# Side-chain requirements for an antibody against an HTH cro/C1-type protein

The target was a helix-turn-helix (HTH) cro/C1-type domain-containing protein from Oscillospiraceae, and the sequence used may represent only one domain of it.

Target sequence: MKKEIRIPAYKRIWCKIRYYQQLNDITNETLAKYLNISVRTLSTYDKDAKNLTLGSIDGFLYNTGLSLEQLNTL

The site centred on a helical stretch bearing K11, R12, C15, K16, R18, Y19, Q22 and L23. It also took in the N-terminal loop around I7, the loop residue D25 and the helical residue D46. The binder was an antibody Fv, numbered here sequentially along each chain rather than by an antibody scheme.

Starting design: VH: QVQLQQSGAELMKPGASVKISCKATGYPITFAGIAWVKQRPGHGLEWIGEIEPYRGTTNYNEKFKGKATFTADTSSNTAYMQLSSLTSEDSAVYYCARMLLGTHAFLYWGQGTTLTVSS VL: DIQMTQTTSSLSASLGDRVTISCRASQDISSYLNWYQQKPDGTVKLLIYYTNLLHSGVPSRFSGSGSGTDYSLTISNLEQEDIATYFCQQGDSKPYTFGGGTKLEIK

In silico complex, binder last:
Amino acid sequence: MKKEIRIPAYKRIWCKIRYYQQLNDITNETLAKYLNISVRTLSTYDKDAKNLTLGSIDGFLYNTGLSLEQLNTL
Amino acid sequence: QVQLQQSGAELMKPGASVKISCKATGYPITFAGIAWVKQRPGHGLEWIGEIEPYRGTTNYNEKFKGKATFTADTSSNTAYMQLSSLTSEDSAVYYCARMLLGTHAFLYWGQGTTLTVSS
Amino acid sequence: DIQMTQTTSSLSASLGDRVTISCRASQDISSYLNWYQQKPDGTVKLLIYYTNLLHSGVPSRFSGSGSGTDYSLTISNLEQEDIATYFCQQGDSKPYTFGGGTKLEIK
Repeated sequence: MKKEIRIPAYKRIWCKIRYYQQLNDITNETLAKYLNISVRTLSTYDKDAKNLTLGSIDGFLYNTGLSLEQLNTL
Repeated sequence: QVQLQQSGAELMKPGASVKISCKATGYPITFAGIAWVKQRPGHGLEWIGEIEPYRGTTNYNEKFKGKATFTADTSSNTAYMQLSSLTSEDSAVYYCARMLLGTHAFLYWGQGTTLTVSS
Repeated sequence: DIQMTQTTSSLSASLGDRVTISCRASQDISSYLNWYQQKPDGTVKLLIYYTNLLHSGVPSRFSGSGSGTDYSLTISNLEQEDIATYFCQQGDSKPYTFGGGTKLEIK
């Protein structure tokens, strides 16, 4: 029988953050600054974003001017 | 506005080499990887490989190693693919595309370059 | 290499219909599944990335679903401009691979 596996919320949000970054030509250095993480951590989250914090997401929203609702509808 | 503008159609003889260009406008090519894709009539799409211009890193599909070579010129904002030792099997439409990090989707596509290899 | 299979190569429907295009991977691709539209003139555009995330500017009548090895693209309320070939592509592991395409025609 096929298992139904939902996409984790943190993975969906991370994919949208990377999508926004690339649509707006934001450098990795600037994105890391917005998220208050290292550039190396960006690559870590590309593989597994389980440790992406609400604090980092809030920093991203603050610096981009997006609401949480806008990020979610990307 | 992001655009990938490819060089024009090519008619080549077997054994020759060709270089297809992919000029990006609206963003510096160092911001994202550039993928190359082959489409033969009546066949699907094949990923040839990619170049990450910020590091100069290339990754080739094993099927195309020795056939395709990727380069990028950041001063002209242009990526290139060279195809060597052309045969009729190389007749196809070739696309360049800007890659998304993380998901490896192909975000923006060039208009395609038709290559015809005939005797 | 991961094989991507779109068993339906051609599909005919009426304006206003809802259609579903299937895509199957030869192994689990962990939702790294993207969808593209190729118009008859050869123009290719991203529709859906990472299973169900809609690319900017794509109408909301396009949606994606699936997990593991089985994925689908749904187009609701078909319009004339939806005449195209639709491709799935896995982004899980290199070499990235595409399905064979599903050509959509409006009767």

All structures and binding changes described below were computed by prediction, and none was measured experimentally. Each variant was built on, and compared with, the best design up to that point, termed the baseline.

## CDR-L1 and the target's N-terminal loop

The light-chain mutation S31→Y left the modelled interface essentially unchanged. The serine had rested against target I7, whereas the tyrosine touched both R6 and I7 and formed a hydrogen bond to the R6 backbone. These additional contacts brought no evident benefit, and the starting design remained the baseline.

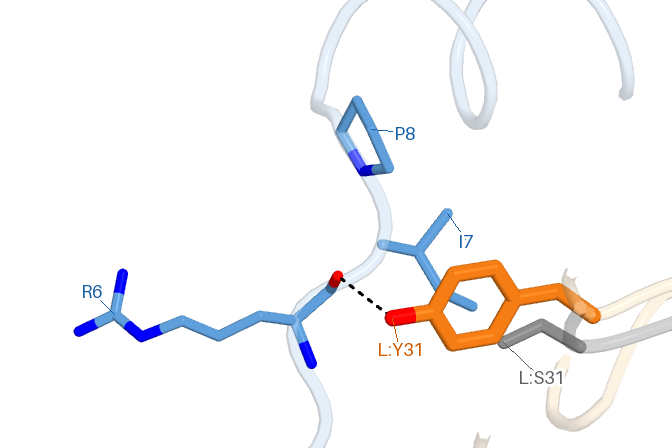
Light-chain S31→Y beside target R6, I7 and P8, with the old side chain in gray, the new one in orange and target residues in blue. Dashes in these pictures mark polar contacts in a single prediction; the description keeps to bonds found in a majority of the models.

## CDR-H3 near R18, Q22 and D46

With heavy-chain G102→V, the modelled interface improved. Glycine had only grazed target D46, while valine packed against both D46 and R18. A small branched side chain probably filled space that had been vacant, and this variant became the baseline.

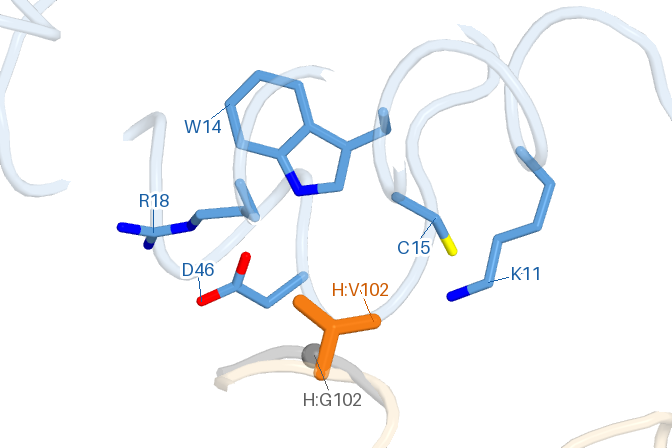
Heavy-chain G102→V with target C15, R18 and D46.

At the neighbouring position, heavy-chain L101→I improved the modelled interface further and was retained. Both residues lay against target R18 and Q22 and made a backbone hydrogen bond to Q22, so the contacts did not explain the gain. Isoleucine branches closer to the backbone, which may have given a better fit or a steadier loop.

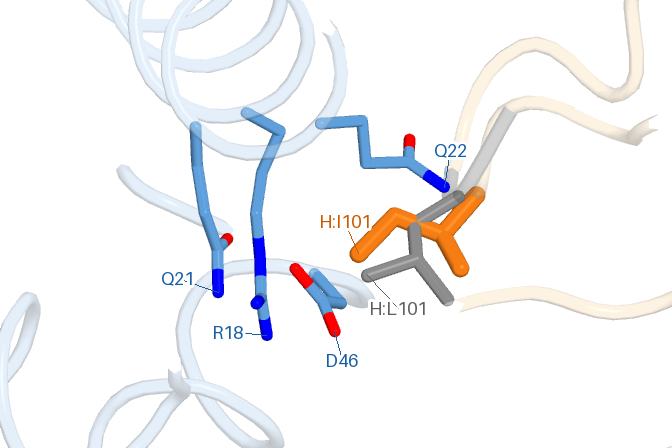
Heavy-chain L101→I with target R18, Q21 and Q22.

Heavy-chain V102→R caused the modelled interface to deteriorate sharply. Valine had been in contact with target D46, and although arginine can pair with aspartate, the variant yielded no reliable binding geometry. The long cationic side chain may have been too large for this space, or repelled by the target's nearby K11 and R18. Valine was kept.

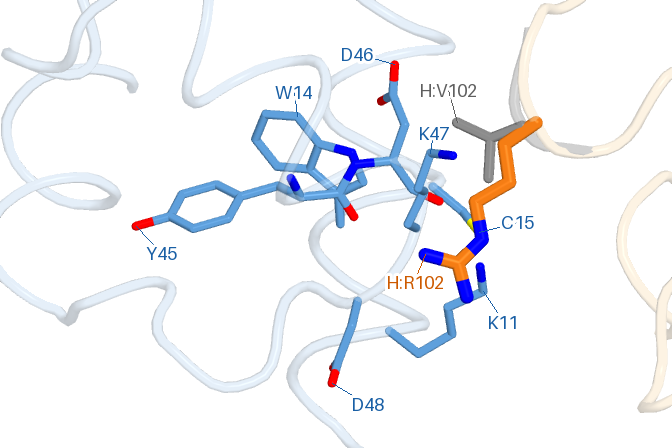
Heavy-chain V102→R, laid onto the earlier design's pose, with target K11, W14, C15 and D46.

The modelled interface also deteriorated greatly with heavy-chain I101→S, which was discarded. Serine preserved the backbone hydrogen bond to target Q22 and added a second bond to that residue, but lost the packing on R18 and Q22. Both target side chains have nonpolar stretches beneath their polar tips, and covering these apparently mattered more than the extra bond.

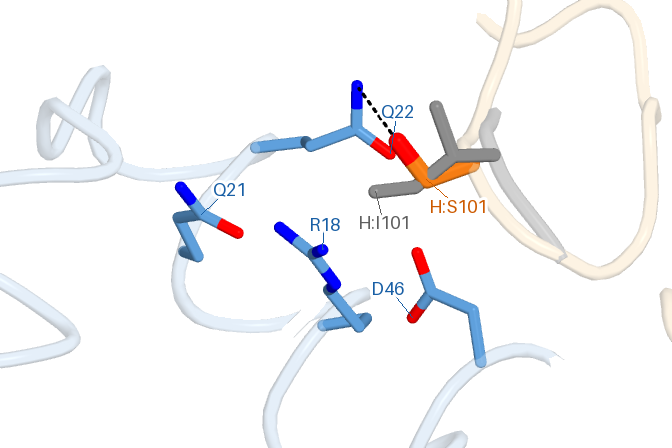
Heavy-chain I101→S with target R18, Q21 and Q22.

Heavy-chain I101→G likewise produced a large deterioration, and the complex could no longer be modelled with confidence. Glycine had no side chain to replace the packing of isoleucine on target R18 and Q22, and may also have loosened the loop. The baseline stood.

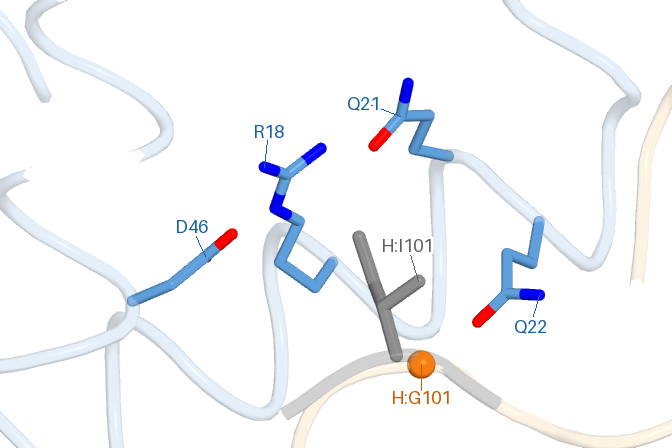
Heavy-chain I101→G with target R18, Q21 and Q22.

With heavy-chain I101→Y the modelled interface deteriorated, though less severely. Tyrosine maintained the packing on target R18 and Q22 as well as the backbone hydrogen bond, so no lost contact accounted for the result. Taken together, the substitutions suggested that this position needed nonpolar bulk, preferably compact and aliphatic. Isoleucine stayed in place.

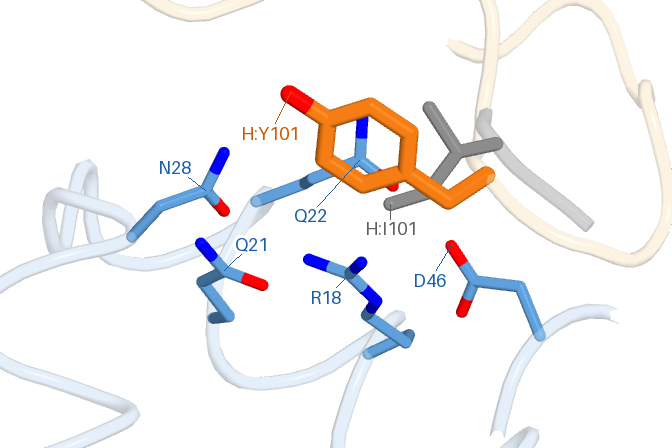
Heavy-chain I101→Y with target R18, Q22 and N28.

## CDR-L2 and its neighbours along I7 to Y19

Light-chain Y50→G led to a deterioration of the modelled interface and was not retained. The tyrosine had spanned target I7, K11 and C15, whereas glycine made only marginal contact with I7. Target K11 also lost its hydrogen bond to light-chain Y32 and gained one to the backbone of light-chain S30. Removing the ring probably left a largely nonpolar patch uncovered.

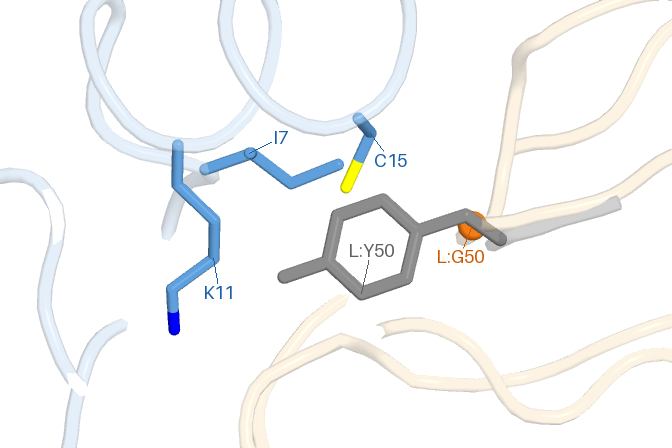
Light-chain Y50→G with target I7, K11 and C15.

After light-chain L53→K, the modelled interface deteriorated markedly. Leucine had packed against target K16, but the lysine variant gave no dependable model of the complex. A plausible cause was the positive charge introduced beside K16 and R12 of the target. The baseline kept its leucine.

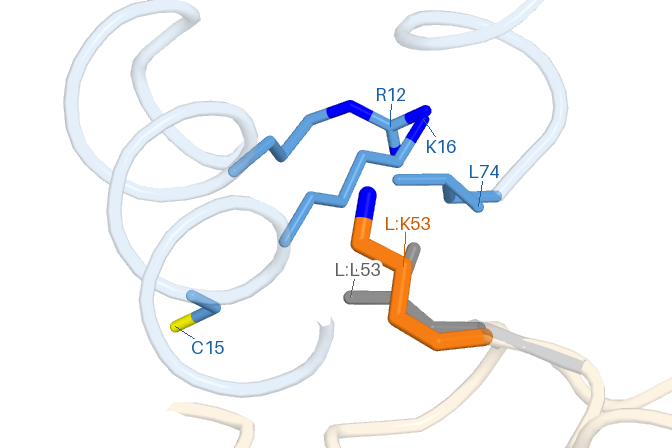
Light-chain L53→K, laid onto the earlier design's pose, with target R12, C15 and K16.

Light-chain N52→I improved the modelled interface. Asparagine had formed a hydrogen bond with target R12, and isoleucine exchanged this for packing against R12 and I7. An exposed hydrogen bond competes with water, so burying nonpolar surface may have been worth more here. The mutation entered the baseline.

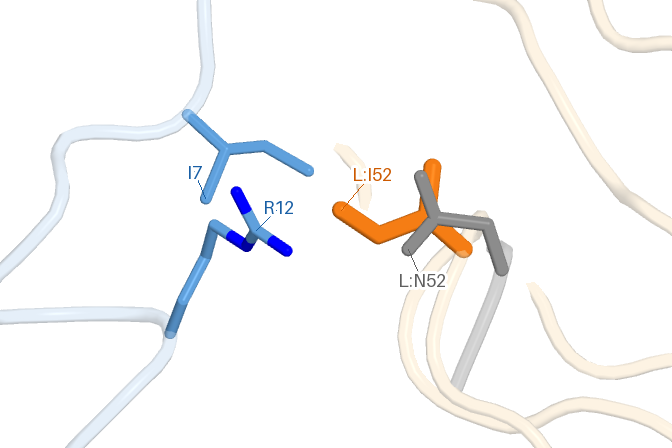
Light-chain N52→I with target I7 and R12.

The next variant combined light-chain Y49→V, in the framework, with light-chain L53→Y, and its modelled interface deteriorated severely. The original residues had packed against target Y19 and K16, respectively, but the double mutant could not be placed reliably on the target. Either the loss of an aromatic partner for Y19 or crowding near K16 could have been responsible. Neither mutation was tested alone, and both were dropped.

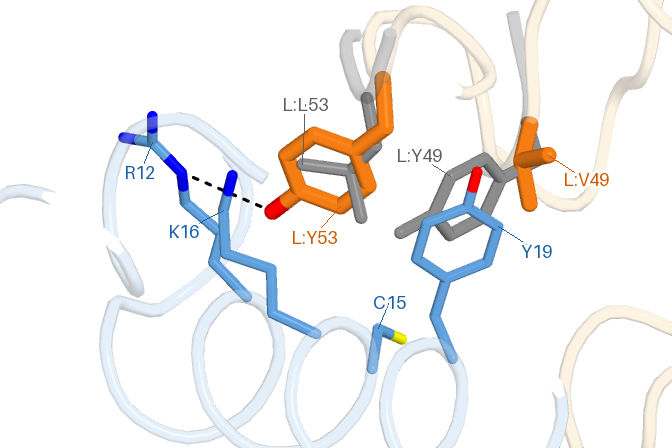
Light-chain Y49→V and L53→Y with target R12, C15, K16 and Y19.

A large deterioration of the modelled interface followed light-chain Y50→W. Tryptophan touched the same target residues as tyrosine, namely I7, K11 and C15, so the contacts offered no explanation. The larger, rigid ring may have fitted poorly between them. The baseline was unaltered.

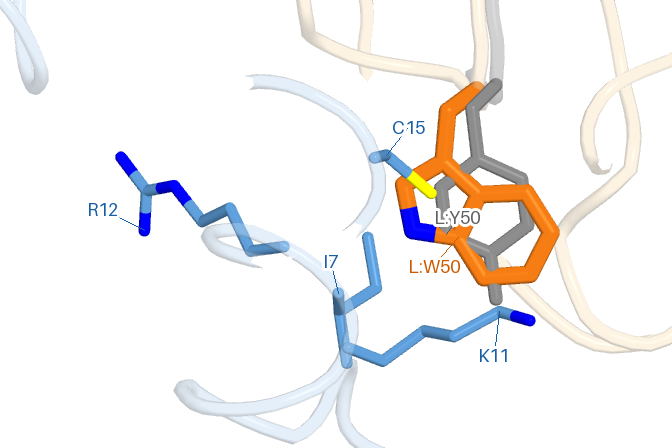
Light-chain Y50→W with target I7, K11, R12 and C15.

When light-chain S31→Y and Y50→L were introduced together, the modelled interface improved, and both were carried forward. Where serine had touched only target I7, the tyrosine lay along I5, R6, I7 and P8 and hydrogen-bonded to the R6 backbone. Leucine retained the contacts with target I7, K11 and C15 and added R12. Elsewhere, heavy-chain V102 reached target C15, and the hydrogen bond to K11 passed from light-chain Y32 to the S30 backbone.

The smaller leucine may have allowed the light chain to settle closer to the target's loop. However, S31→Y had been neutral on an earlier baseline and Y50→L was never tested alone, so the gain could be assigned only to the pair.

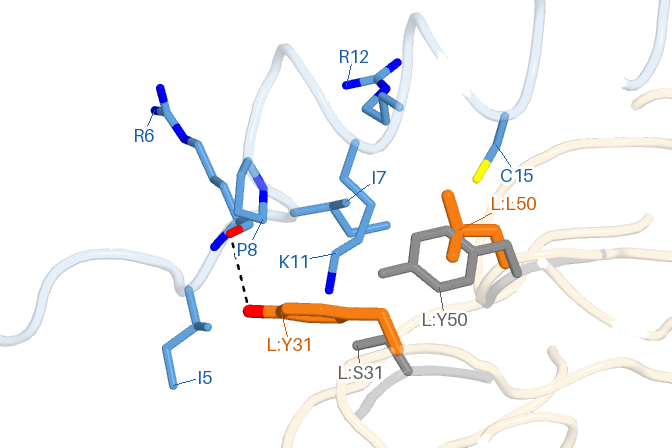
Light-chain S31→Y and Y50→L with target I5, R6, I7, P8, K11, R12 and C15.

## CDR-H1 at the periphery

Heavy-chain P28→K made no appreciable difference to the modelled interface and was not adopted. Neither proline nor lysine made persistent contact with the target, which probably explained the tolerance. The hydrogen bond between the light-chain S30 backbone and target K11 disappeared, suggesting that it contributed little.

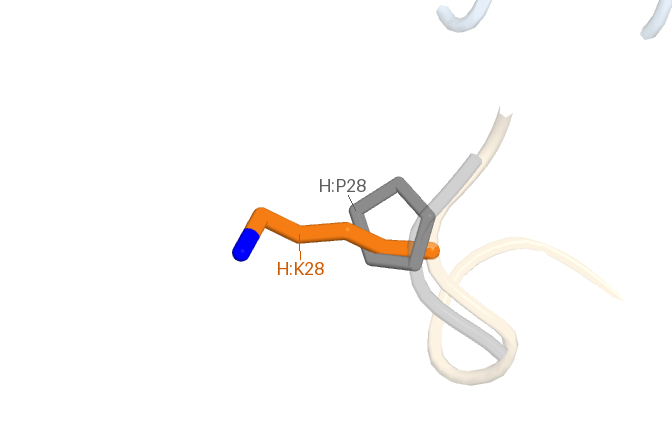
Heavy-chain P28→K, with no target residue close enough to be drawn.

## The light-chain framework beside Y19

Light-chain Y49→W caused the modelled interface to deteriorate, and tyrosine was kept. Tryptophan extended the contact from target Y19 alone to C15, K16 and Y19. At the same time, light-chain L50 lost its packing on target K11, and light-chain I52 its packing on R12. The larger ring seemed to gain its contacts by displacing its neighbours.

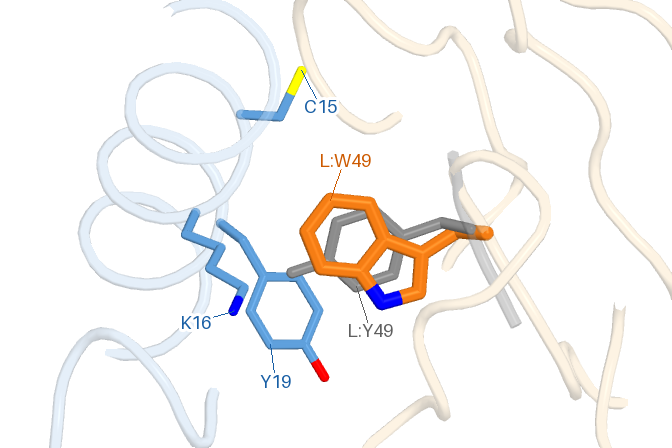
Light-chain Y49→W with target C15, K16 and Y19.

## What the target asks of a binder

The best design carried heavy-chain L101→I and G102→V with light-chain S31→Y, Y50→L and N52→I. Its modelled interface was confidently predicted and greatly improved over the start.

Final design: VH: QVQLQQSGAELMKPGASVKISCKATGYPITFAGIAWVKQRPGHGLEWIGEIEPYRGTTNYNEKFKGKATFTADTSSNTAYMQLSSLTSEDSAVYYCARMLIVTHAFLYWGQGTTLTVSS VL: DIQMTQTTSSLSASLGDRVTISCRASQDISYYLNWYQQKPDGTVKLLIYLTILLHSGVPSRFSGSGSGTDYSLTISNLEQEDIATYFCQQGDSKPYTFGGGTKLEIK

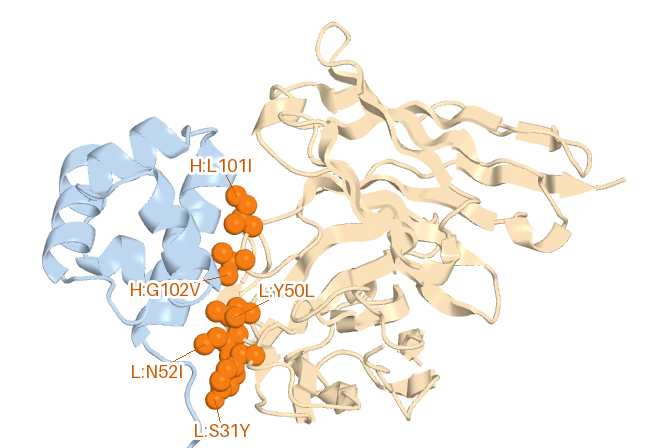
The whole final complex, with the target in pale blue, the binder in pale orange and side chains that differ from the start as orange spheres.

The predictions favored compact aliphatic side chains against this site, despite its many charged residues. On the heavy chain, these were I101 against target R18 and Q22, and V102 against C15 and D46. On the light chain, they were I52 against target I7 and R12, L53 against K16, and L50 across I7, K11, R12 and C15. L50 was supported only in combination with light-chain Y31, which covered the target's N-terminal loop.

Tyrosine was preferred to tryptophan at light-chain 49, where it met target Y19 alongside light-chain H55 and S56. Heavy-chain R98 formed a salt bridge with target D25, and heavy-chain L100 packed on Y19 and Q22. Apart from position 49, these residues were never varied, so their importance remained untested.

The predictions disfavored positive charge at heavy-chain 102 and light-chain 53, and very small side chains at heavy-chain 101 and light-chain 50. They also argued against tyrosine at heavy-chain 101 and tryptophan at light-chain 49 or 50. Overall, a close nonpolar fit appeared a better guide than the addition of contacts or hydrogen bonds.